# Reading a Nanobody Interface Through Its Mutations: A PadR N-Terminal Domain

The target is the transcription regulator PadR N-terminal domain-containing protein, from Alphaproteobacteria.

Target sequence: MKRNRPLSSQAQDLLAILASAPNDWCYGYELMKATGIKSGTLYPVLMRLDERGLLESKWTPPDVEGKPPRHAYRLTDAGLKAAREVKASSPTLTSFKEQTA

Starting nanobody: QVQLQESGGGLVQAGGSLRLSCAASEHISRITAVGWFRQAPGKEREFVAAISYFFDTTYYADSVKGRFTISRDNAKRTQYLQMSSLKPEDTAVYYCAAQEKYSDTVGEEDMDYWGQGTQVTVSS

Every structure and every binding outcome described here is computed, and none has been measured in a laboratory. Residues are numbered sequentially along each chain, not by an antibody numbering scheme.

## Candidate 1: Y59W/D104H

The first candidate changes Y59 in CDR2 to tryptophan and D104 in CDR3 to histidine. It is predicted to bind far worse than the reference, which here is the starting design. In the reference, the binder's Y59 lies against W59 and P69 of the target. D104 is more deeply engaged: its side chain hydrogen-bonds to the backbone of target G28 and to Y43 and Y73, and its backbone pairs with that of H71. With both mutations in place the model finds no reliable placement for the binder, so no new contacts can be read. Histidine lacks aspartate's carboxylate, which may cost those hydrogen bonds, but the pair cannot tell us which mutation does the damage. The reference is unchanged.

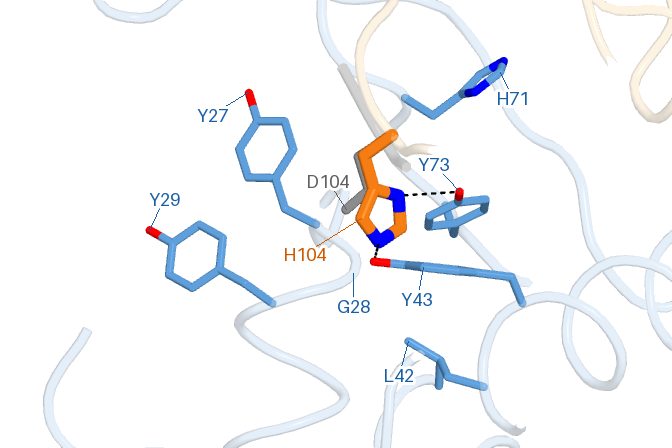
Close-up of D104H, with the old side chain in gray, the new one in orange and target residues, including G28, Y43, H71 and Y73, in blue. Only one of the repeated predictions is pictured each time, with dashes for its possible hydrogen bonds; the description keeps to bonds found in a majority of the models.

## Candidate 2: F54M

F54M replaces a phenylalanine in CDR2 with methionine, and predicted affinity rises by a large margin. F54 sits on target residues Y43 and M47. M54 keeps both and adds P44, while the binder's neighboring Y59 gains contact with P61. A plausible reason is that methionine's slim, flexible chain settles into this nonpolar patch more easily than a rigid ring does. F54M is carried forward, and the design that contains it becomes the reference.

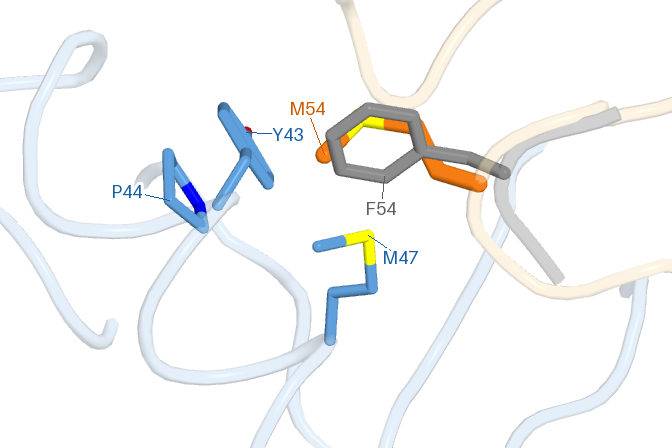
Close-up of F54M beside target residues Y43, P44 and M47.

## Candidate 3: Y59G/G107L

Here Y59 in CDR2 loses its whole side chain to glycine, while G107 in CDR3 gains one as leucine. Together the two are predicted to be harmless, with affinity about level with the reference. Y59 had covered target residues W59, P61, P62 and P69, and G59 keeps only a faint touch on W59. On the other side of the ledger, L107 now rests on P68, a residue that G107 hardly reached. The binder's A50 also meets W59, D104 adds packing on H71, and V106 shifts from P69 to P68. The new nonpolar contact from L107 may offset what Y59 gives up, though neither mutation is seen alone. The reference stays.

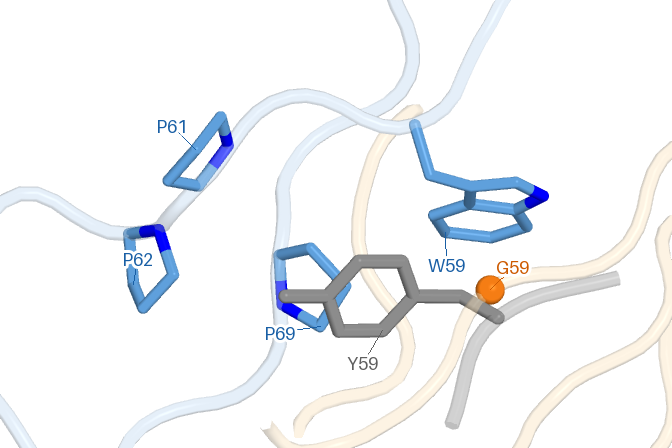
Close-up of Y59G, with target residues W59, P61, P62 and P69.

## Candidate 4: D104L/V106W

Both mutations fall in CDR3: D104 becomes leucine and V106 becomes tryptophan. By the score this candidate is far inferior to the reference. D104 again starts with its hydrogen bonds to G28, Y43 and Y73, and V106 starts against W59 and P69 of the target. Neither new side chain can be assigned contacts, because the predicted complex is not reliable. Leucine cannot hydrogen-bond through its side chain, so a loss at position 104 is a reasonable suspicion. The much bulkier tryptophan at 106 is a suspect too, and the reference does not change.

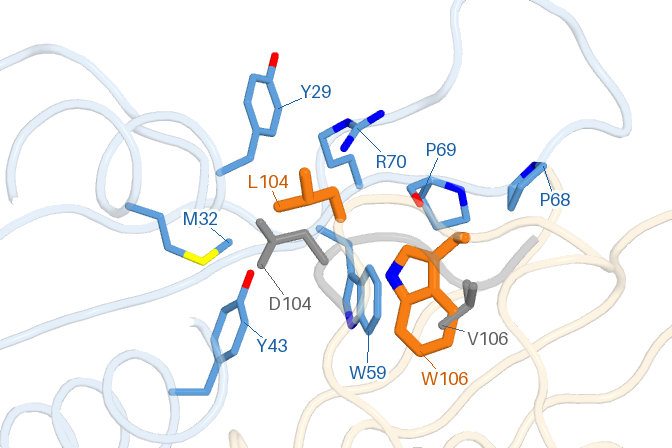
Close-up of D104L and V106W, laid onto the earlier design's pose, with target residues including Y43, W59, P69 and R70.

## Candidate 5: S52G/V106L

S52 in CDR2 becomes glycine and V106 in CDR3 becomes leucine. The pair is predicted to be strongly harmful. The contacts give little warning of this. S52 only grazes target W59 to begin with, and G52 has no lasting contact at all. L106 stays on W59 and P69, just as V106 did. Y102 even gains a hydrogen bond to Y73, and D104 gains packing on H71. The contacts therefore do not explain so large a fall, nor do they show which mutation causes it. The reference is kept.

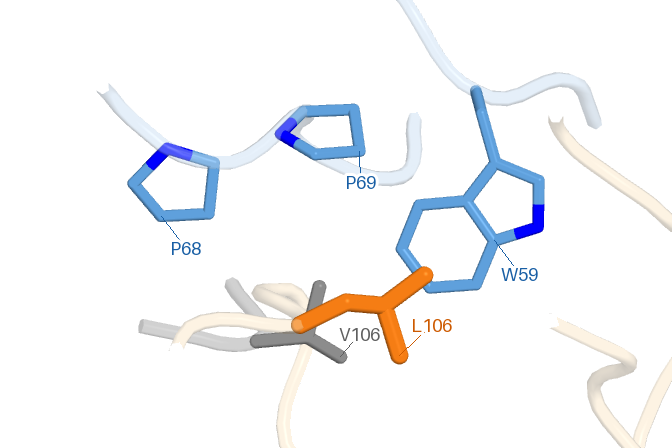
Close-up of V106L, with target residues W59, P68 and P69.

## Candidate 6: S52P/M54R

This candidate places proline at position 52 and arginine at position 54, both in CDR2. Predicted affinity falls steeply. In the reference, S52 lightly touches target W59, while M54 lies on Y43, P44 and M47. Once both are changed, the model offers no dependable arrangement of the two proteins. Arginine brings a positive charge to a mostly nonpolar patch, which probably suits it poorly, but proline's stiff backbone could matter as well. The two effects cannot be separated, and the reference stands.

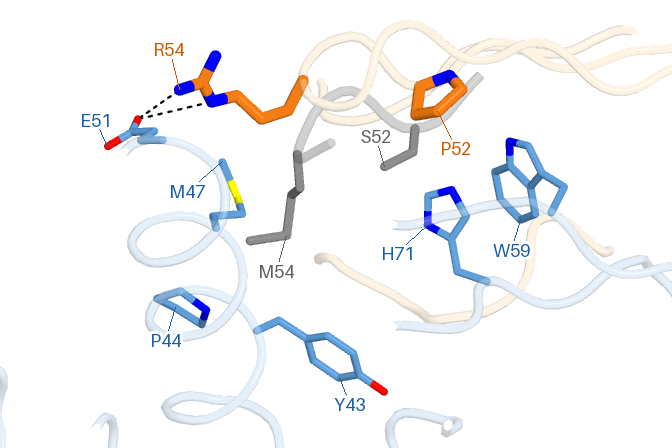
Close-up of S52P and M54R, with target residues including Y43, P44, M47 and W59.

## Candidate 7: F55H

F55H is a single mutation in CDR2, and it is predicted to bind worse than the reference. F55 reaches across target residues L46, M47, D50, H71 and Y73. H55 keeps M47 and H71 and forms a hydrogen bond to S57, but it loses the other three. Changes spread nearby: M54 leaves Y43, and the hydrogen bonds from T57 and Y102 to H71 disappear, although Y102 gains one to Y73. Histidine's ring is smaller and more polar than phenylalanine's, so it likely fills this largely nonpolar site less well. F55 remains in the reference.

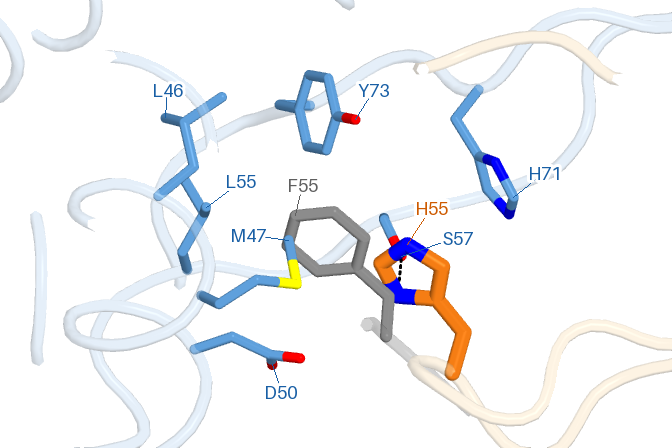
Close-up of F55H, with target residues including L46, M47, S57, H71 and Y73.

## Candidate 8: K101T/T105Y

Two CDR3 residues change here, K101 to threonine and T105 to tyrosine. Predicted affinity stays about where it was. Position 101 has no steady contact with the target before or after. T105 packs on target R70, and Y105 keeps that contact while extending to P68. D104 also gains packing on H71. Tyrosine's added reach evidently brings no clear predicted benefit, and the contacts do not say why. The mutations are not carried forward.

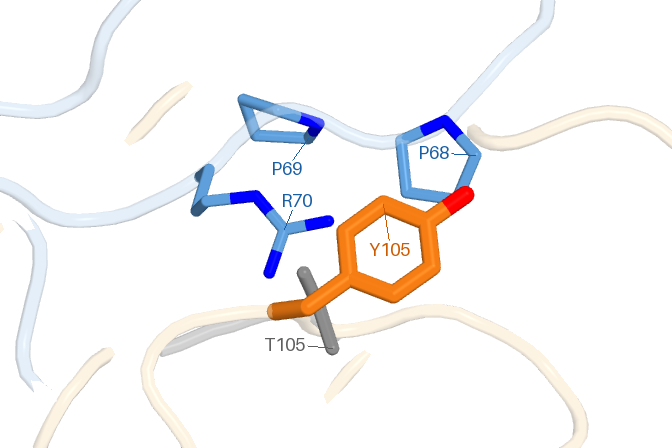
Close-up of T105Y, with target residues P68, P69 and R70.

## Candidate 9: T105G/V106I

T105 becomes glycine and its CDR3 neighbor V106 becomes isoleucine. This candidate is inferior to the reference by the score. G105 barely meets target R70, where T105 had packed. I106 stays on W59 but exchanges P69 for P68. Further away, the framework residue F47 loses its backbone hydrogen bond with G66 and its packing on P69, and F55 comes off L46. Some contacts appear in return, including F55 and T57 on W59 and Y102 on P44. Glycine has no side chain with which to cover R70, which may contribute, but the pair leaves the cause open. The reference is unchanged.

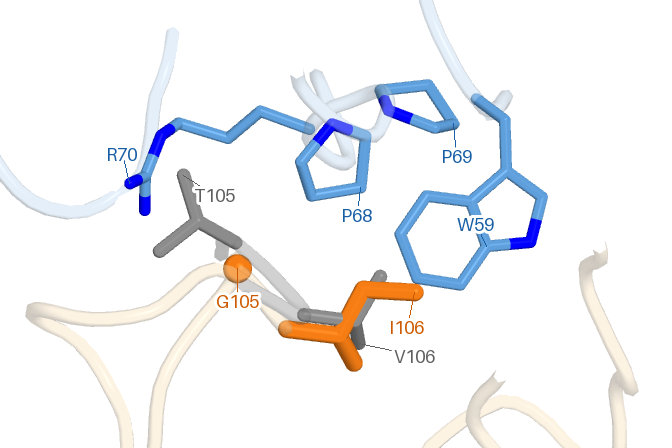
Close-up of T105G and V106I, with target residues W59, P68, P69 and R70.

## Candidate 10: F55Y/Y59F

In CDR2, F55 gains a hydroxyl group as tyrosine and Y59 loses one as phenylalanine. The exchange is predicted to be harmless, leaving affinity roughly equal to the reference. Y55 packs on target W59 and H71 and hydrogen-bonds to Y73, but no longer covers L46, M47 or D50. F59 keeps W59 and P69 and gives up P61 and P62. F47 again loses its contacts with G66 and P69. Both positions keep an aromatic ring, which may be why the changes are tolerated together. Neither is adopted.

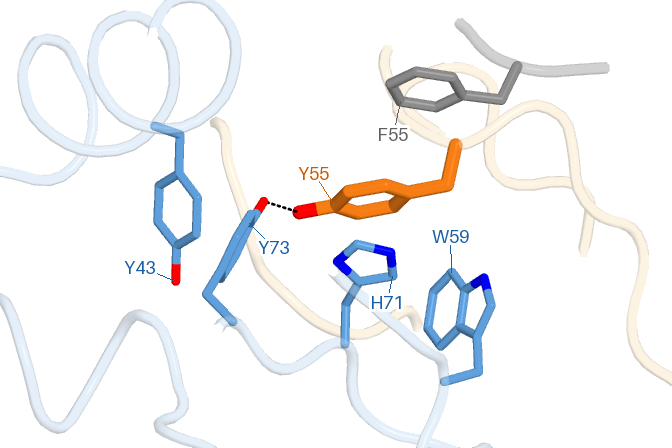
Close-up of F55Y, with the old binder laid onto the new pose and target residues Y43, W59, H71 and Y73.

## Candidate 11: S29L/S52N

S29 in CDR1 becomes leucine and S52 in CDR2 becomes asparagine. The candidate is predicted to bind better than the reference. Position 29 makes no steady contact with the target in either form. At position 52 the change is visible: serine only brushed target W59, whereas asparagine packs against it. The framework residue E46 also gains packing on G66, and Y102 gains a hydrogen bond to Y73. Asparagine's larger side chain probably accounts for the fuller contact with W59, though the share due to S29L is unknown at this point. Both mutations are carried forward into a new reference.

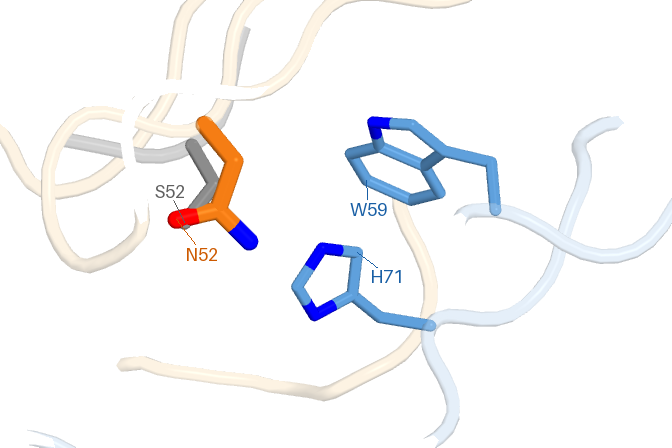
Close-up of S52N, with target residues W59 and H71.

## Candidate 12: N52S

N52S returns position 52 to serine while leaving L29 in place, so it tests position 52 alone. It is predicted to be harmful. S52 falls back to a glancing touch on target W59. Contacts are also lost elsewhere: E46 on G66, F47 on K67, and the hydrogen bond from Y102 to Y73. The smaller serine probably leaves W59 less well covered. This comparison supports N52 as a real contributor to the prediction, at least when L29 is present. The reference keeps N52.

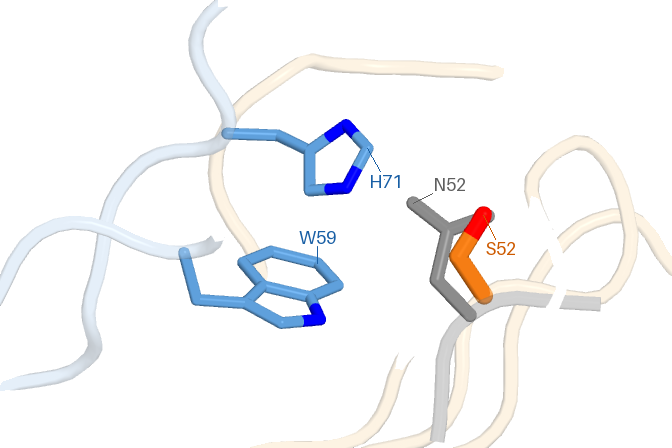
Close-up of N52S, with target residues W59 and H71.

## Candidate 13: Y59K

Y59K swaps a CDR2 tyrosine for lysine, and predicted affinity falls. Y59 spans target residues W59, P61, P62 and P69, while K59 holds only W59 and P69. Nearby, F47 loses its backbone hydrogen bond with G66 and its packing on K67, and E46 comes away from G66. Small gains, such as T57 and D104 packing on H71, do not make up the difference. Lysine sets a positive charge against a patch of tryptophan and prolines, which is a likely reason for the loss. Y59 stays in the reference.

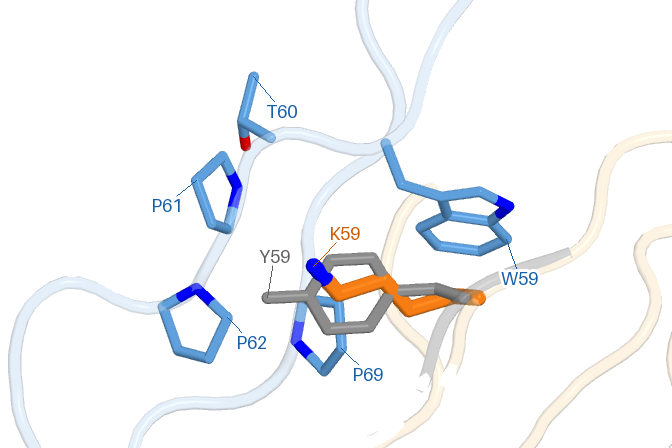
Close-up of Y59K, with target residues W59, T60, P61, P62 and P69.

## Candidate 14: Q99R/S103I

Two more CDR3 residues change, Q99 to arginine and S103 to isoleucine. This candidate is superior to the reference by the score. R99, like Q99, has no steady contact with the target, and I103 only skims Y43. The clearer shift is at the binder's Y102, which moves onto S39 and G40 but gives up its hydrogen bonds to H71 and Y73. The backbone of T57 also gains a hydrogen bond to W59. Isoleucine's nonpolar side chain may favor the new arrangement, but the contacts explain the gain only in part and do not divide it between the mutations. Both are carried forward, giving a new reference.

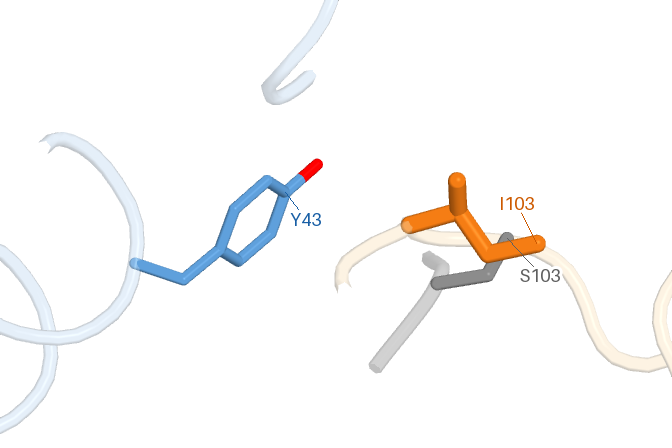
Close-up of S103I, with target residue Y43.

## Candidate 15: F55L/T58N

F55 becomes leucine and T58 becomes asparagine, both in CDR2. The candidate is predicted to bind far worse. F55 has the same broad footprint as before, on target L46, M47, D50, H71 and Y73, whereas T58 barely reaches W59. No trustworthy complex is predicted for the double mutant, so its contacts remain unknown. Leucine lacks the aromatic ring that fills this site, which makes F55L the likelier cause, though the pair alone does not prove it. The reference is retained.

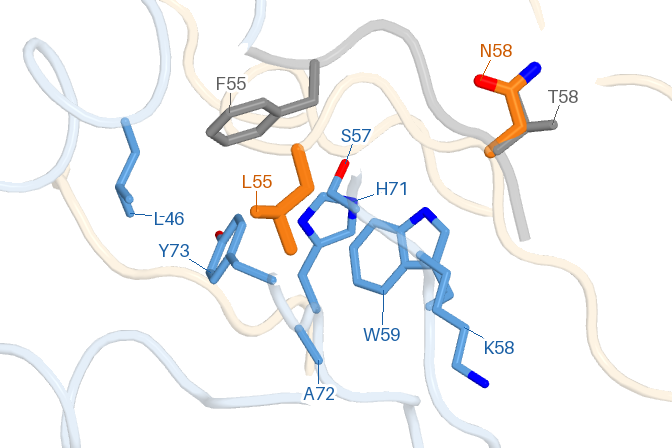
Close-up of F55L and T58N, laid onto the earlier design's pose, with target residues including L46, W59, H71 and Y73.

## Candidate 16: M54L/G107L

M54 in CDR2 and G107 in CDR3 both become leucine. Together they are predicted to be severely harmful. In the current reference M54 lies on target Y43 and M47, and G107 only just touches P68. The model does not place the double mutant with any certainty. Leucine is shorter and branched, so it may not fill methionine's place. G107L was tolerated earlier alongside Y59G, which points suspicion toward M54L, but that was in a different reference and the question stays open. Neither mutation is kept.

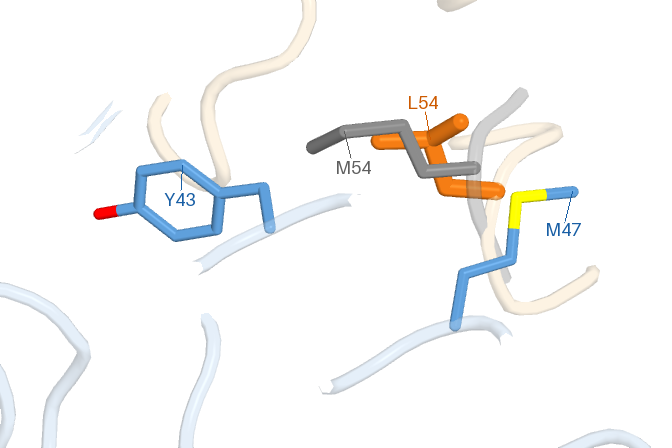
Close-up of M54L, with target residues Y43 and M47.

## Candidate 17: M54F/Y102L

This candidate puts phenylalanine back at position 54 and turns Y102 in CDR3 into leucine. It is predicted to bind worse than the reference. F54 holds target M47 but loses Y43. L102 keeps S39 and Y43 but gives up G40 and P44. Leucine is smaller than tyrosine and has no ring, so reduced coverage at 102 may add to the loss at 54. The direction agrees with the earlier gain from F54M, yet the shares of the two mutations remain unknown. The reference does not move.

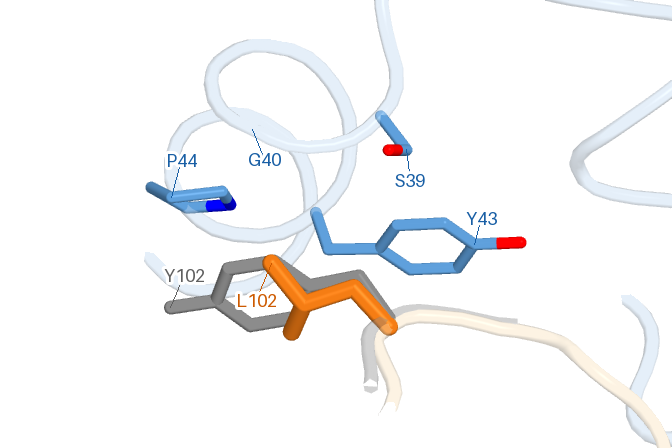
Close-up of Y102L, with target residues S39, G40, Y43 and P44.

## Candidate 18: F55L

F55L now appears without a partner. Predicted affinity again drops by a large margin. F55 covers target L46, M47, D50, H71 and Y73, and with leucine there the model loses any dependable placement of the binder. The single mutation is therefore enough to produce a severe predicted loss, with no help from T58N. Leucine is nonpolar too, so greasiness alone does not seem to satisfy this site; the aromatic ring appears to matter. F55 stays.

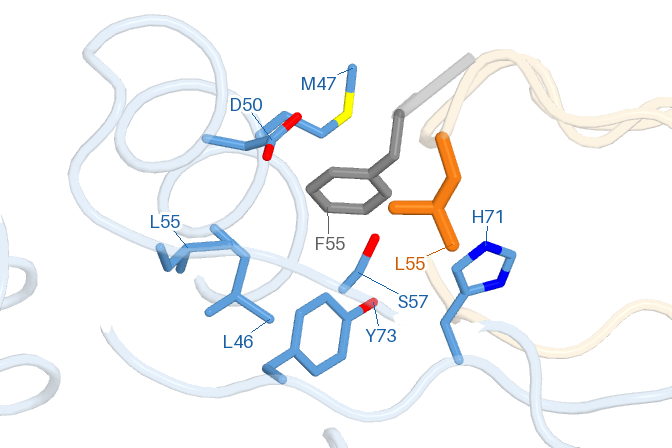
Close-up of F55L, with target residues including L46, M47, D50, H71 and Y73.

## Candidate 19: N52Y/Y59A

In CDR2, N52 becomes tyrosine and Y59 becomes alanine. The combination is predicted to be harmful. Y52 packs on target W59 and H71, exactly the residues N52 already covers. A59 keeps W59 but loses P61, P62 and P69. F47 also comes off P68, and the backbone hydrogen bond from T57 to W59 is gone. Alanine is too small to span the proline patch, which probably contributes, and the larger residue at 52 does not compensate. The reference remains as it was.

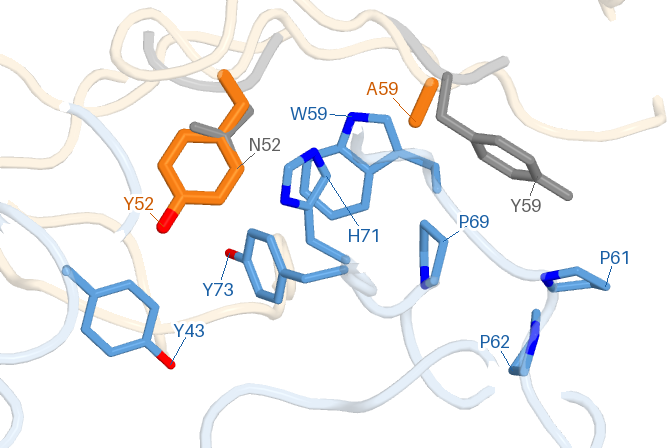
Close-up of N52Y and Y59A, with target residues including W59, P61, P62, P69 and H71.

## The Final Design

The best design overall is the reference established by Q99R/S103I. It carries S29L, S52N, F54M, Q99R and S103I, and it is predicted to bind far better than the starting design.

Final nanobody: QVQLQESGGGLVQAGGSLRLSCAASEHILRITAVGWFRQAPGKEREFVAAINYMFDTTYYADSVKGRFTISRDNAKRTQYLQMSSLKPEDTAVYYCAAREKYIDTVGEEDMDYWGQGTQVTVSS

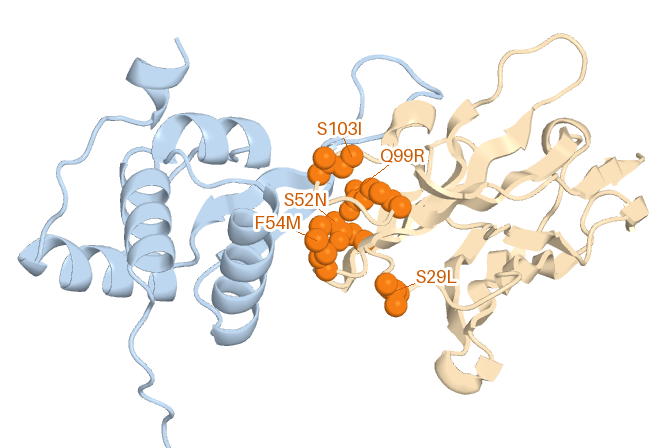
The whole final complex, with the target in pale blue, the binder in pale orange and the side chains that differ from the start shown as orange spheres.

## What This Target Wants From a Binder

The predictions favor a CDR2 that presses nonpolar and aromatic side chains onto the target, beside a CDR3 that supplies an acidic anchor.

Position 55 gives the firmest lesson. It faces target L46, M47, D50, H71 and Y73, and it wants a large aromatic ring. Phenylalanine serves well, and tyrosine is tolerated alongside Y59F. Histidine is predicted to be worse, and leucine alone is far worse. Next to it, position 54 favors methionine against Y43 and M47. Phenylalanine is clearly inferior there in the direct comparison. Arginine and leucine both appear in candidates that fail badly, but each has a partner that may share the blame.

Position 52 favors asparagine over serine, because it packs more fully on target W59. Glycine, proline and tyrosine bring no predicted gain there, though each was tried only in a pair. Position 59 suits an aromatic residue over W59 and the nearby prolines, and lysine is best avoided. The requirement is not absolute, since glycine was tolerated when G107L came with it.

In CDR3, D104 is the natural residue to protect. It hydrogen-bonds to the backbone of G28 and Y29 and to Y43 and Y73. Both candidates that replace it are far worse, although each also changes another position. V106, on W59 and P69, is sensibly left alone for the same reason: no replacement was helpful, and none was tested singly. Y102 covers S39, G40, Y43 and P44, and its hydrogen bonds to H71 and Y73 seem dispensable, since the final design lacks them. At position 105, tyrosine offers no clear advantage over threonine on R70, and glycine appears in a weaker pair.

Some questions stay open. S29L and Q99R make no steady contact with the target, and S103I makes very little, so their individual value is unknown. One blemish also remains: the binder's D62 lies close to target E65, and two negative charges tend to repel. No mutation at that position was tried, so it is a point to examine, not a proven weakness.